# A nanobody against an IF-2 domain-containing protein

The starting design is a nanobody that lies across strands of a translation initiation factor IF-2 domain-containing protein from Candidatus Woesebacteria, with CDR2 and CDR3 making most of the contacts. All structures and binding effects here are computed estimates, untested by experiment.

Target sequence: MGKLKEGEIAVFLKAESLGSLEALLGSLPAGIIVVGAGAGDVSQSDVLNAKSLNARIFAFEVAVSANVAKLAESEGLHIEKFEVIYKLLERLGELLKKGQIEILGKAEILVTFPFNNKKVAGCKALEGKISKNDLIIVKRGEKEIGMARAVSMKRQKNELTEAKAGEEFGVIFEPQLDFEIGDVLVSVRK

Starting nanobody: QVQLVESGGGLVQAGGSLRLSCTASGYTFEKIADAWYRQAPGKERELVAAILKDGFTLYADSVKGRFTISRDNTKNTVSLQMDSLKPEDTAVYYCNAKYPSRRPRQLDSFWGQGTQVTVSS

Backbone model:
């Protein structure tokens, strides 16, 4: 196997039969690097091999005995079991998305103002930094309200390039989102 | 509850200056933001400038570079220095103060009565 590129995820696959394994291999999304595969229940050998390759084990329609699970836990190795192929593929997609997103900073919306048929958010940076033109995910509790660019940022009279933790700033988004007081801005790098 | 009183309006020639003041009376601690709005005859009220407690300021494009909002926390006063005034700045100017509300995701908002600014050609 070659070296992992940024955003790639190494996996070790176990399936109930060679046929199931071939179907799974043919269905993997781009970015999944298979470092090992086999038919049958997950063995202690599989755990040790996956650990040496820094890979997660995905087990499709196979068992993981208590002894094997205990070994994986002691080694800090992730084993995930699935009975439905679609759920396994969905989980891989989730891991790929997380691997491509870096959190740069967070802020909270304290107040809003009307401005040229849009809203301006008055914010306080909570951690990290928020920079002009960052991609911002707006969250309300655990719910993602939407994504936008921070196309204008200001503090006092001046245009800002960034705001660090503890600083207040105003921000204008493109596109305009339906944000509210108390929403959290998460600045990310994709 | 909180009452806001504007002062400093009046008649001025184009190119001149005025300083508006807004003084809060009553219950005033833990203010989140102060703002100035204006409303010309036949037009909707529009934001002119805003200032948050830690000093963030925002200005409408039409007044950028000419107006300055400032706050004196010891006197509970917010001011708007208006320079290089133009006839299109003619309006009733209102101060606005926003405080925390007991309801989540809401602020309590208070308005002054307004002060007339008239800029002649």
């Amino acid at each position: 196997m070659g070296k992992l590129k940024e955003g790639e995820i190494a996996v070790f696959l176990k399936a109930e039969s060679l046929g199931s394994l071939e179907a799974l291999l043919g269905s993997l999304p781009a970015g999944i690097i298979v470092v090992g595969a086999g038919a049958g229940d997950v063995s202690q050998s599989d755990v040790l091999n996956a650990k040496s390759l820094n890979a997660r084990i995905f087990a499709f329609e196979v068992a993981v005995s208590a002894n094997v699970a205990k070994l994986a836990e002691s080694e800090g190795l992730h084993i995930e079991k699935f009975e439905v192929i679609y759920k396994l593929l969905e989980r891989l997609g989730e891991l790929l998305k997380k691997g491509q997103i870096e959190i740069l900073g967070k802020a909270e919306i304290l107040v809003t103002f009307p401005f040229n048929n849009k809203k301006v958010a008055g914010c306080k940076a909570l951690e990290g930094k928020i920079s002009k033109n960052d991609l911002i995910i707006v969250k309300r509790g655990e719910k993602e309200i939407g994504m936008a660019r921070a196309v204008s940022m200001k503090r006092q009279k001046n245009e800002l390039t960034e705001a660090k933790a503890g600083e207040e700033f105003g921000v204008i988004f493109e596109p305009q989102l339906d944000f509210e007081i108390g929403d959290v801005l998460v600045s990310v790098r994709k | 509850q909180v009452q806001l009183v504007e002062s400093g309006g009046g008649l001025v020639q184009a190119g001149g200056s005025l300083r508006l003041s807004c003084t809060a009376s009553g219950y005033t601690f833990e203010k989140i933001a102060d703002a100035w709005y204006r409303q010309a005859p036949g037009k909707e009220r529009e934001l002119v400038a805003a200032i948050l407690k830690d000093g963030f300021t925002l200005y409408a494009d039409s007044v950028k570079g000419r107006f300055t909002i400032s706050r004196d926390n010891t006197k509970n006063t917010v001011s708007l220095q208006m320079d290089s005034l133009k006839p299109e700045d003619t309006a009733v100017y209102y101060c606005n103060a926003k405080y925390p509300s007991r309801r989540p995701r809401q602020l309590d908002s208070f308005w002054g009565q307004g002060t007339q600014v008239t800029v002649s050609s």

Numbering runs sequentially along each chain rather than by an antibody scheme. Binder Leu47, Ala50 and Leu52 gather around target Phe113, while the CDR2 backbone hydrogen-bonds to target Gln156 and Glu168. CDR3 reaches across target Val111 and Ile181. Every mutation is in the binder, and each mutant is made from and compared with the baseline, the best design so far.

## Contacts across the three CDRs

Binder Ile32 grazes target Leu110 and Val111. Binder Arg105 forms a salt bridge with target Asp183, hydrogen-bonds to the Ile181 backbone and rests against Arg140 and Gly182. Is a colleague right that Ile32Gln/Arg105Leu binds more poorly than the baseline?

Prediction: Yes, it binds more poorly, with no reliable pose. Leucine cannot form the salt bridge, a plausible cost, though either mutation could be responsible.

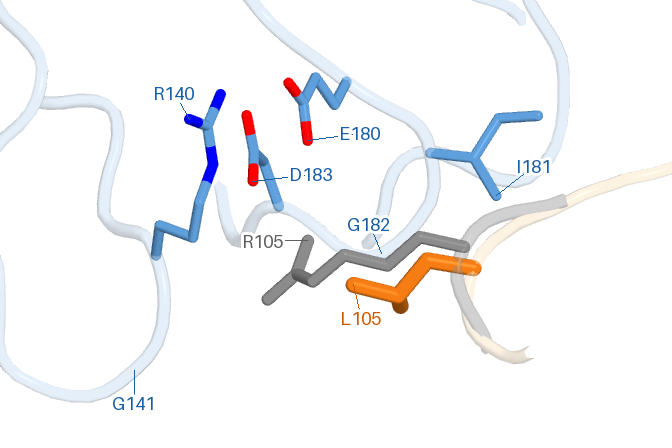
Arg105Leu overlaid on the baseline pose near target Arg140, Ile181 and Asp183, with the old side chain gray, the new one orange and the target blue. In every panel, a dashed line is a polar contact in that particular model; some don't hold up in repeat predictions, and the text doesn't count them.

Binder Thr57 hydrogen-bonds to the backbone of target Gln156 and Lys157, and Arg105 pairs with target Asp183. Is Thr57Ile/Arg105Tyr a stronger binder?

Prediction: No, weaker, and its placement is uncertain. Losing a hydroxyl and a charge together may remove polar anchors at both sites.

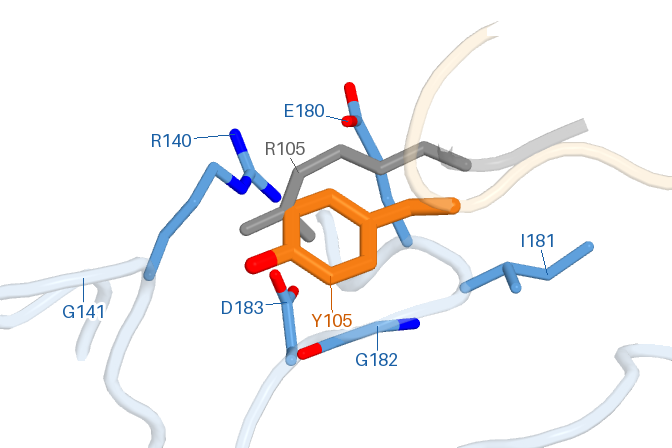
Arg105Tyr overlaid on the baseline pose near target Arg140, Ile181 and Asp183.

Is Ile32Val, which shortens the light contact with target Leu110 and Val111, favorable for binding?

Prediction: It is neutral. Valine just brushes Leu110, suggesting that the missing methyl group contributes little here.

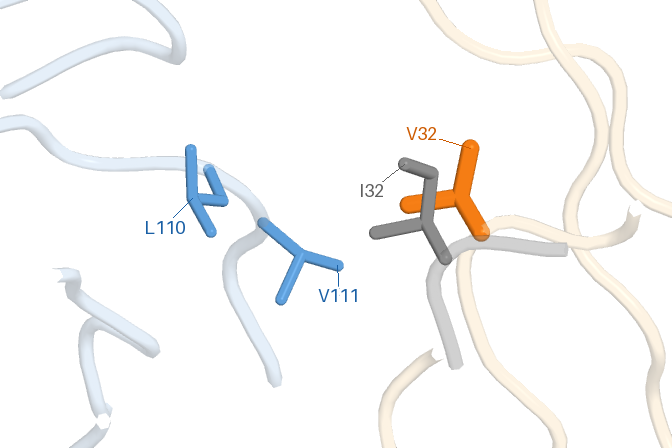
Ile32Val beside target Leu110 and Val111.

Binder Asp54 makes a backbone hydrogen bond with target Glu168 despite their like charges, and Thr57 bonds to target Gln156. In the model, does Asp54Asn/Thr57Phe tighten or loosen the complex?

Prediction: Neither. Asn54 removes the like-charge pairing and adds a backbone hydrogen bond with target Arg155, while Phe57 touches Gln156 without hydrogen-bonding. Gains and losses may cancel.

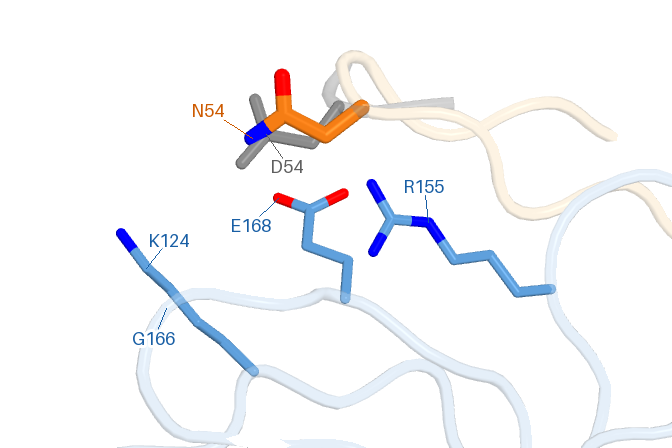
Asp54Asn among target Lys124, Arg155 and Glu168.

## The CDR2 face and neighboring Lys98

Binder Leu52 contacts target Val111, Phe113, Gly122 and Glu168, while Phe56 lies against target Lys154, Glu168, Phe169 and Gly170. Would Leu52Met/Phe56Met tighten or loosen the grip?

Prediction: Tighten it, and this mutant becomes the baseline. Met52 trades target Phe113 for Leu110, and Met56 settles against target Arg155, Glu168 and Phe169. Binder Ala33 and Leu58 now touch Phe113. Flexible, unbranched side chains may fit this surface better, though neither mutation can be credited alone.

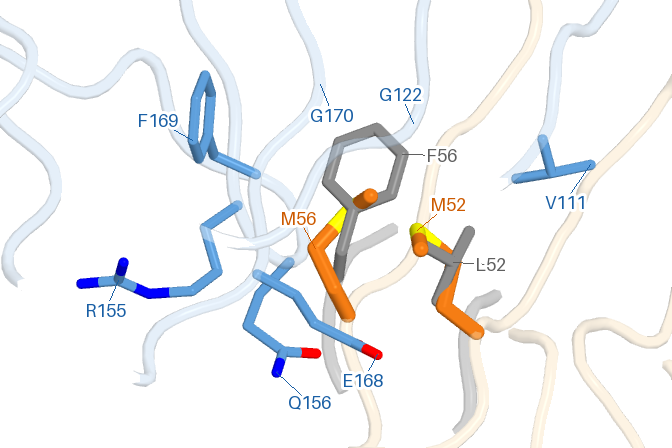
Leu52Met/Phe56Met among target Val111, Gly122, Arg155, Glu168 and Phe169.

Binder Lys53 skims target Glu168, and Met56 sits against target Arg155, Glu168 and Phe169. Would you expect Lys53Arg/Met56His to help engage the target?

Prediction: No, it should greatly hinder engagement, and no dependable pose emerges. A polar ring may suit this spot poorly, although Arg53 could contribute too.

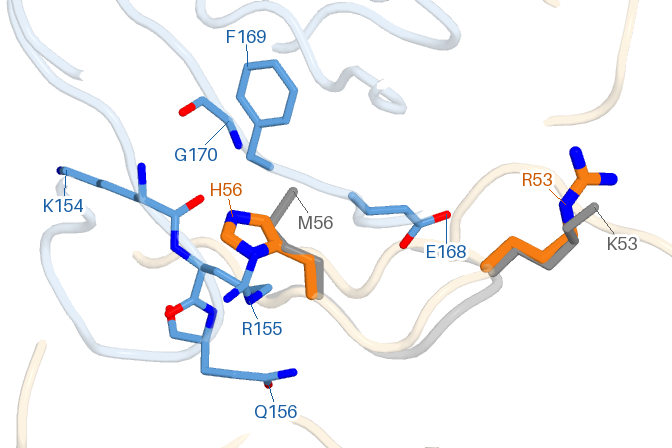
Lys53Arg/Met56His overlaid on the baseline pose near target Arg155, Glu168 and Phe169.

Binder Lys98, in CDR3, leans on target Val111. Is it true, as a colleague thinks, that Lys98Arg binds more poorly?

Prediction: Yes, far more poorly, with no settled pose. The charge is preserved, and the lysine's contact does not explain the drop.

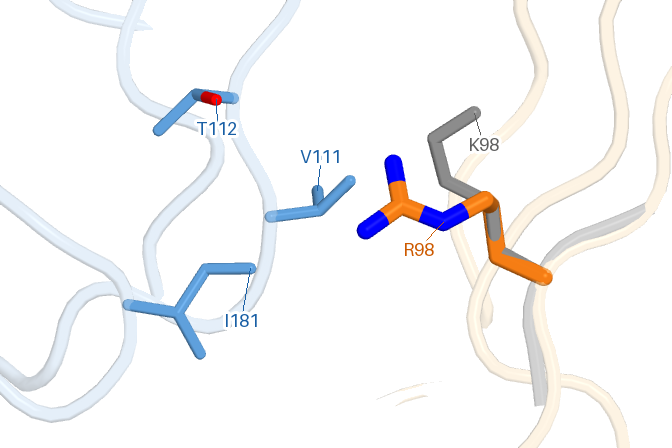
Lys98Arg overlaid on the baseline pose near target Val111, Thr112 and Ile181.

Is Met56Gln, which alters only the side chain against target Arg155, Glu168 and Phe169, a stronger binder?

Prediction: No, much weaker, and the model cannot place it reliably. Glutamine is about as long as methionine, so its polarity is the likelier problem.

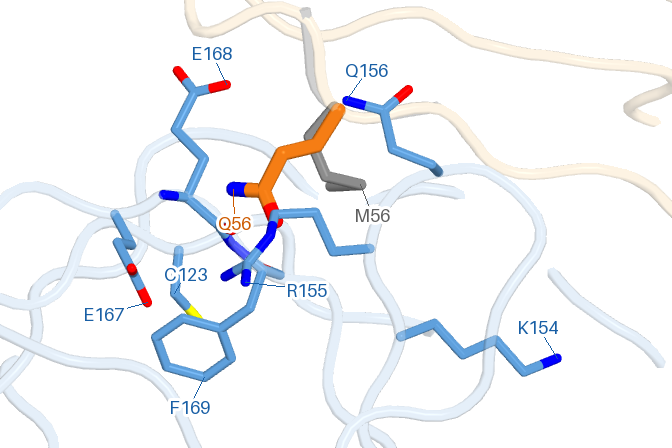
Met56Gln overlaid on the baseline pose near target Arg155, Glu168 and Phe169.

Could you say whether Met56Thr, at that same contact, is favorable?

Prediction: It is unfavorable. Threonine keeps target Arg155 and Glu168 but loses Phe169. Binder Met52 loses target Leu110 and Val111, and binder Asp54 swaps its baseline salt bridge with target Lys124 for one with Arg155. A short side chain apparently leaves CDR2 less well seated.

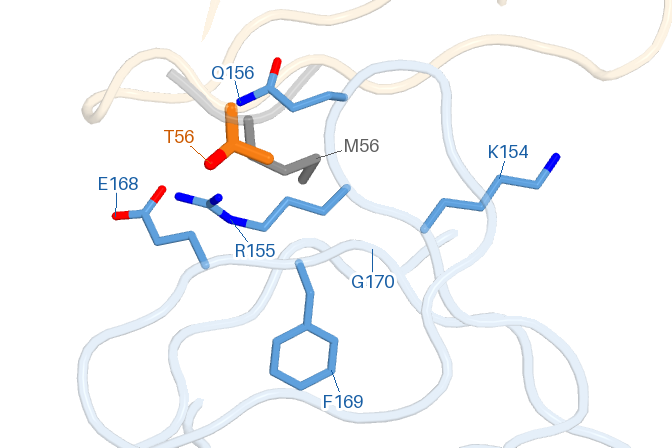
Met56Thr among target Arg155, Glu168 and Phe169.

## Arg105 and the polar edges of CDR2

Binder Arg105 still pairs with target Asp183 and touches Arg140 and Ile181. In the model, does Arg105Tyr alone tighten or loosen the complex?

Prediction: Neither, but the nanobody adopts a different pose. Tyr105 now contacts target Ala55, Arg56 and His78, with hydrogen bonds involving Ala10, Asn54, Gly76 and His78. The tie therefore does not show that tyrosine suits the original site, and the baseline stays.

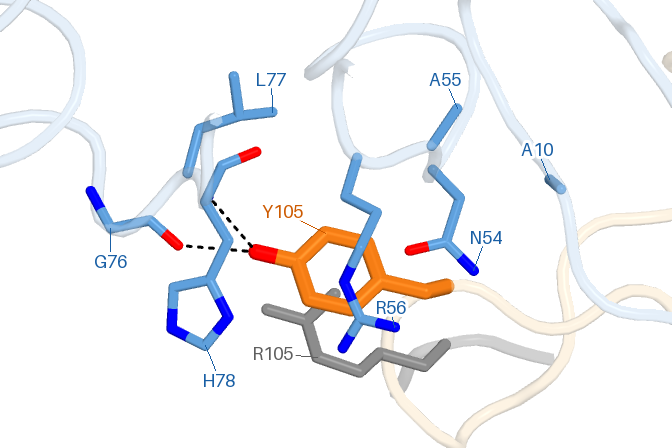
Arg105Tyr near target Ala55, Arg56 and His78, with the old binder overlaid on the new pose.

Would Arg105Ile, replacing the partner of target Asp183 with a branched hydrocarbon, tighten or loosen the grip?

Prediction: Loosen it greatly, leaving no credible pose. Isoleucine offers neither a charge for Asp183 nor a side-chain hydrogen bond for the Ile181 backbone, which probably explains the loss.

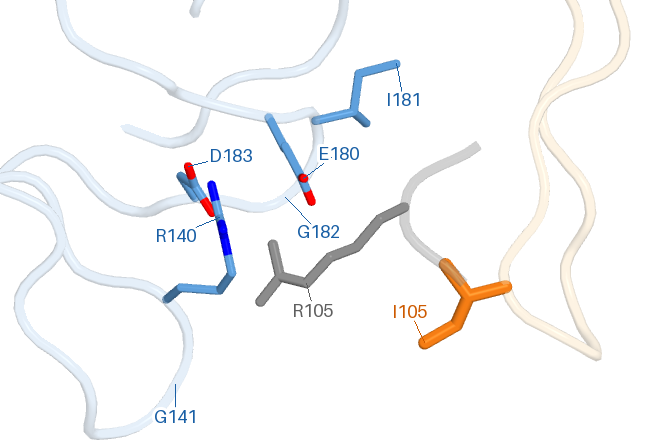
Arg105Ile overlaid on the baseline pose near target Arg140, Ile181 and Asp183.

Binder Thr57 hydrogen-bonds to target Gln156, and Arg105 to target Ile181. Would you expect Thr57Ser/Arg105Ala to help engagement?

Prediction: No, it should hinder it severely, and the pose is unresolved. Serine keeps a hydroxyl, so losing arginine is the likelier cause, though the pair is not separated.

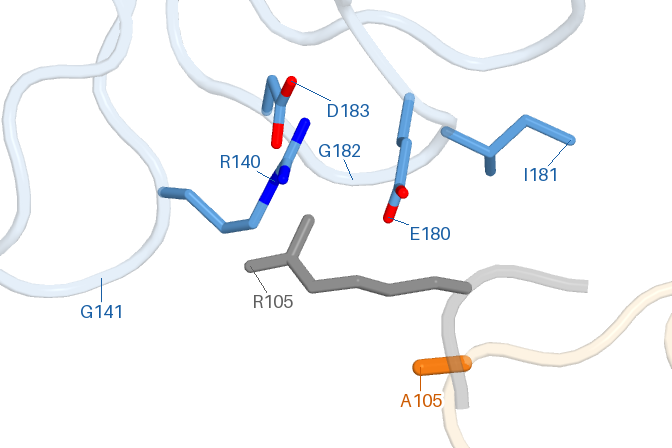
Arg105Ala overlaid on the baseline pose near target Arg140, Ile181 and Asp183.

Binder Asp54 forms a salt bridge with target Lys124, and Tyr59 rests on target Lys157. Is a colleague right that Asp54Asn/Tyr59Val binds more poorly?

Prediction: Yes, far more poorly, without a trustworthy pose. Asn54 was tolerated in a mutant of the starting design, but here it removes a salt bridge while valine removes an aromatic surface. Either may matter.

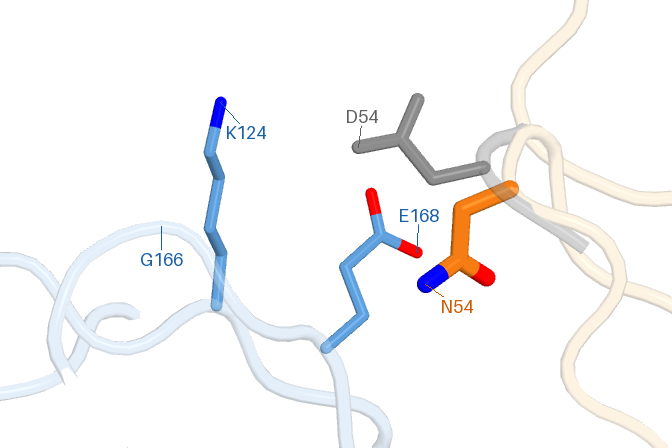
Asp54Asn near target Lys124 and Glu168.

Is Arg105His, which puts a ring at the contact with target Ile181 and Asp183, a stronger binder?

Prediction: No, much weaker, with no convincing placement. Histidine is shorter and mostly uncharged, so it probably cannot sustain the salt bridge.

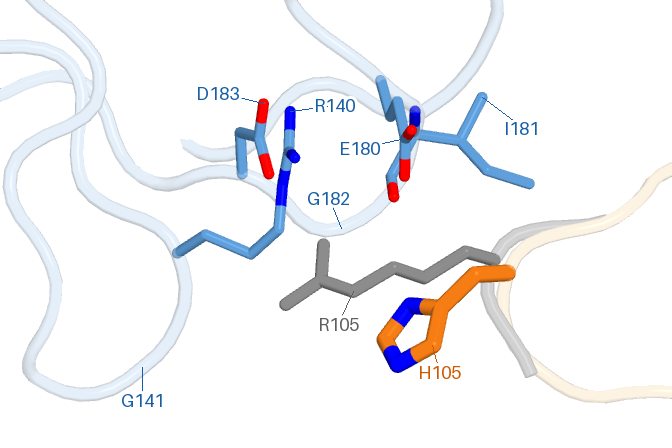
Arg105His near target Arg140, Ile181 and Asp183.

Is Asp54Phe/Tyr59Arg, at the contacts with target Lys124 and Lys157, a favorable change?

Prediction: No, unfavorable. Phe54 touches target Lys124 and keeps the backbone bond to Glu168, but the salt bridge is gone. Arg59 only grazes target Phe115 and Lys157, and binder Thr68 loses its hydrogen bond to Lys157. Lost charge pairing and a positive charge near lysine may both contribute.

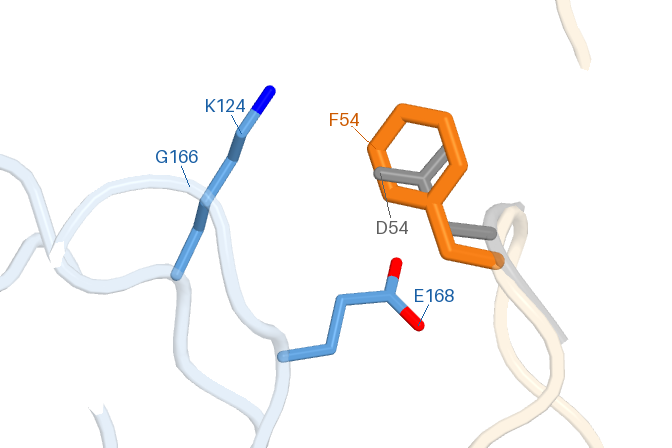
Asp54Phe near target Lys124 and Glu168.

## CDR1 and CDR3

Binder Phe29 has no lasting target contact, and Ile32 lightly touches target Leu110 and Val111. In the model, does Phe29Gly/Ile32Val tighten or loosen the complex?

Prediction: It tightens the complex and becomes the baseline. Val32 sits more firmly on target Leu110, Gly29 stays clear of the target, and binder Ala33 loses target Phe113. Ile32Val alone was neutral in the starting design, so glycine may let CDR1 settle differently, though the intervening methionines could also matter.

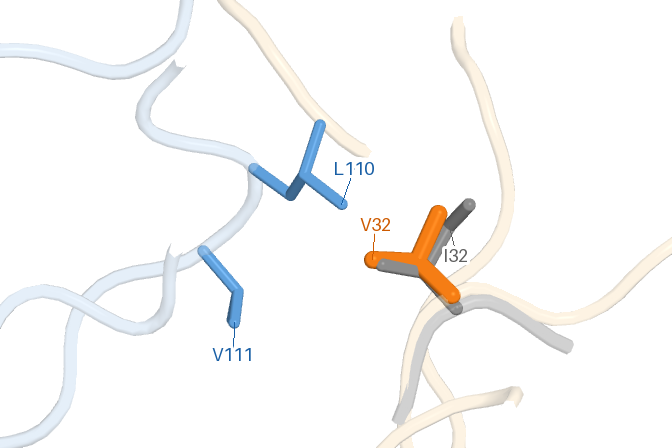
Ile32Val beside target Leu110 and Val111.

Binder Lys98 still leans on target Val111. Would Lys98Arg tighten or loosen the grip of this baseline?

Prediction: Tighten it, and the mutation is carried forward. Arg98 contacts target Val111 and Phe113 and hydrogen-bonds to the Thr112 backbone. Binder Ala33 regains Phe113, Leu58 reaches target Phe115, and Thr57 pairs its backbone with target Arg155. The same mutation fared far worse before CDR1 changed, so the altered loop may accommodate the larger guanidinium group.

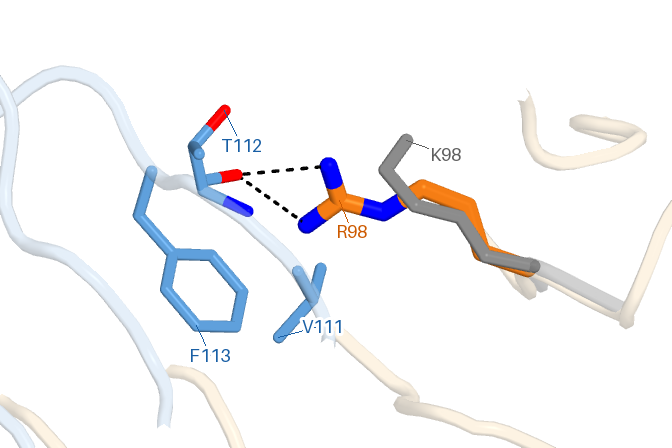
Lys98Arg against target Val111, Thr112 and Phe113.

Binder Arg105 keeps its bonds to target Ile181 and Asp183. Would you expect Arg105Tyr to help engagement now?

Prediction: No, it should hinder it greatly, and no reliable pose appears. As with the other replacements, the original site seems to depend on arginine's reach and charge.

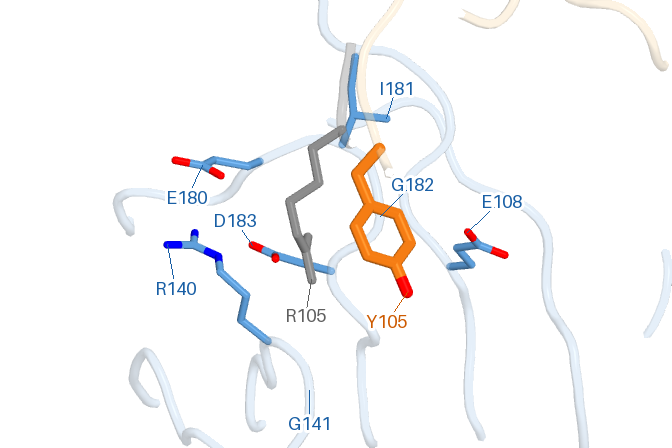
Arg105Tyr overlaid on the baseline pose near target Arg140, Ile181 and Asp183.

## The whole interface

The best design carries Phe29Gly/Ile32Val/Leu52Met/Phe56Met/Lys98Arg. It is predicted to bind far better than the start, with moderate confidence in the modeled interface.

Final nanobody: QVQLVESGGGLVQAGGSLRLSCTASGYTGEKVADAWYRQAPGKERELVAAIMKDGMTLYADSVKGRFTISRDNTKNTVSLQMDSLKPEDTAVYYCNARYPSRRPRQLDSFWGQGTQVTVSS

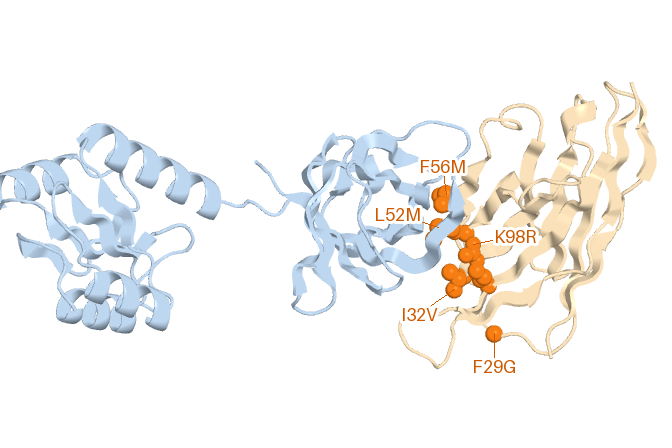
The final complex, with the target pale blue, the binder pale orange and side chains that differ from the start as orange spheres.

The predictions favor nonpolar cover for target Leu110, Val111, Phe113 and Phe115, supplied by binder Val32, Ala33, Leu47, Ala50, Met52, Leu58 and Leu107. Binder position 56 appears to need a sizable hydrophobic side chain against target Arg155, Glu168 and Phe169, with methionine preferred over glutamine or threonine.

Around this core, the predictions favor binder Arg105 for target Asp183 and the Ile181 backbone, along with CDR2 backbone hydrogen bonds to target Arg155, Gln156 and Glu168. Binder Asp54 facing target Lys124 and Tyr59 against target Lys157 look worth keeping, although they were changed only in double mutants. Binder Arg98 helps at the target Thr112 backbone, but only in the design with Gly29 and Val32.

The changes to avoid, on these predictions, are replacing Arg105, making position 56 short or polar, and introducing Arg98 without the accompanying CDR1 mutations.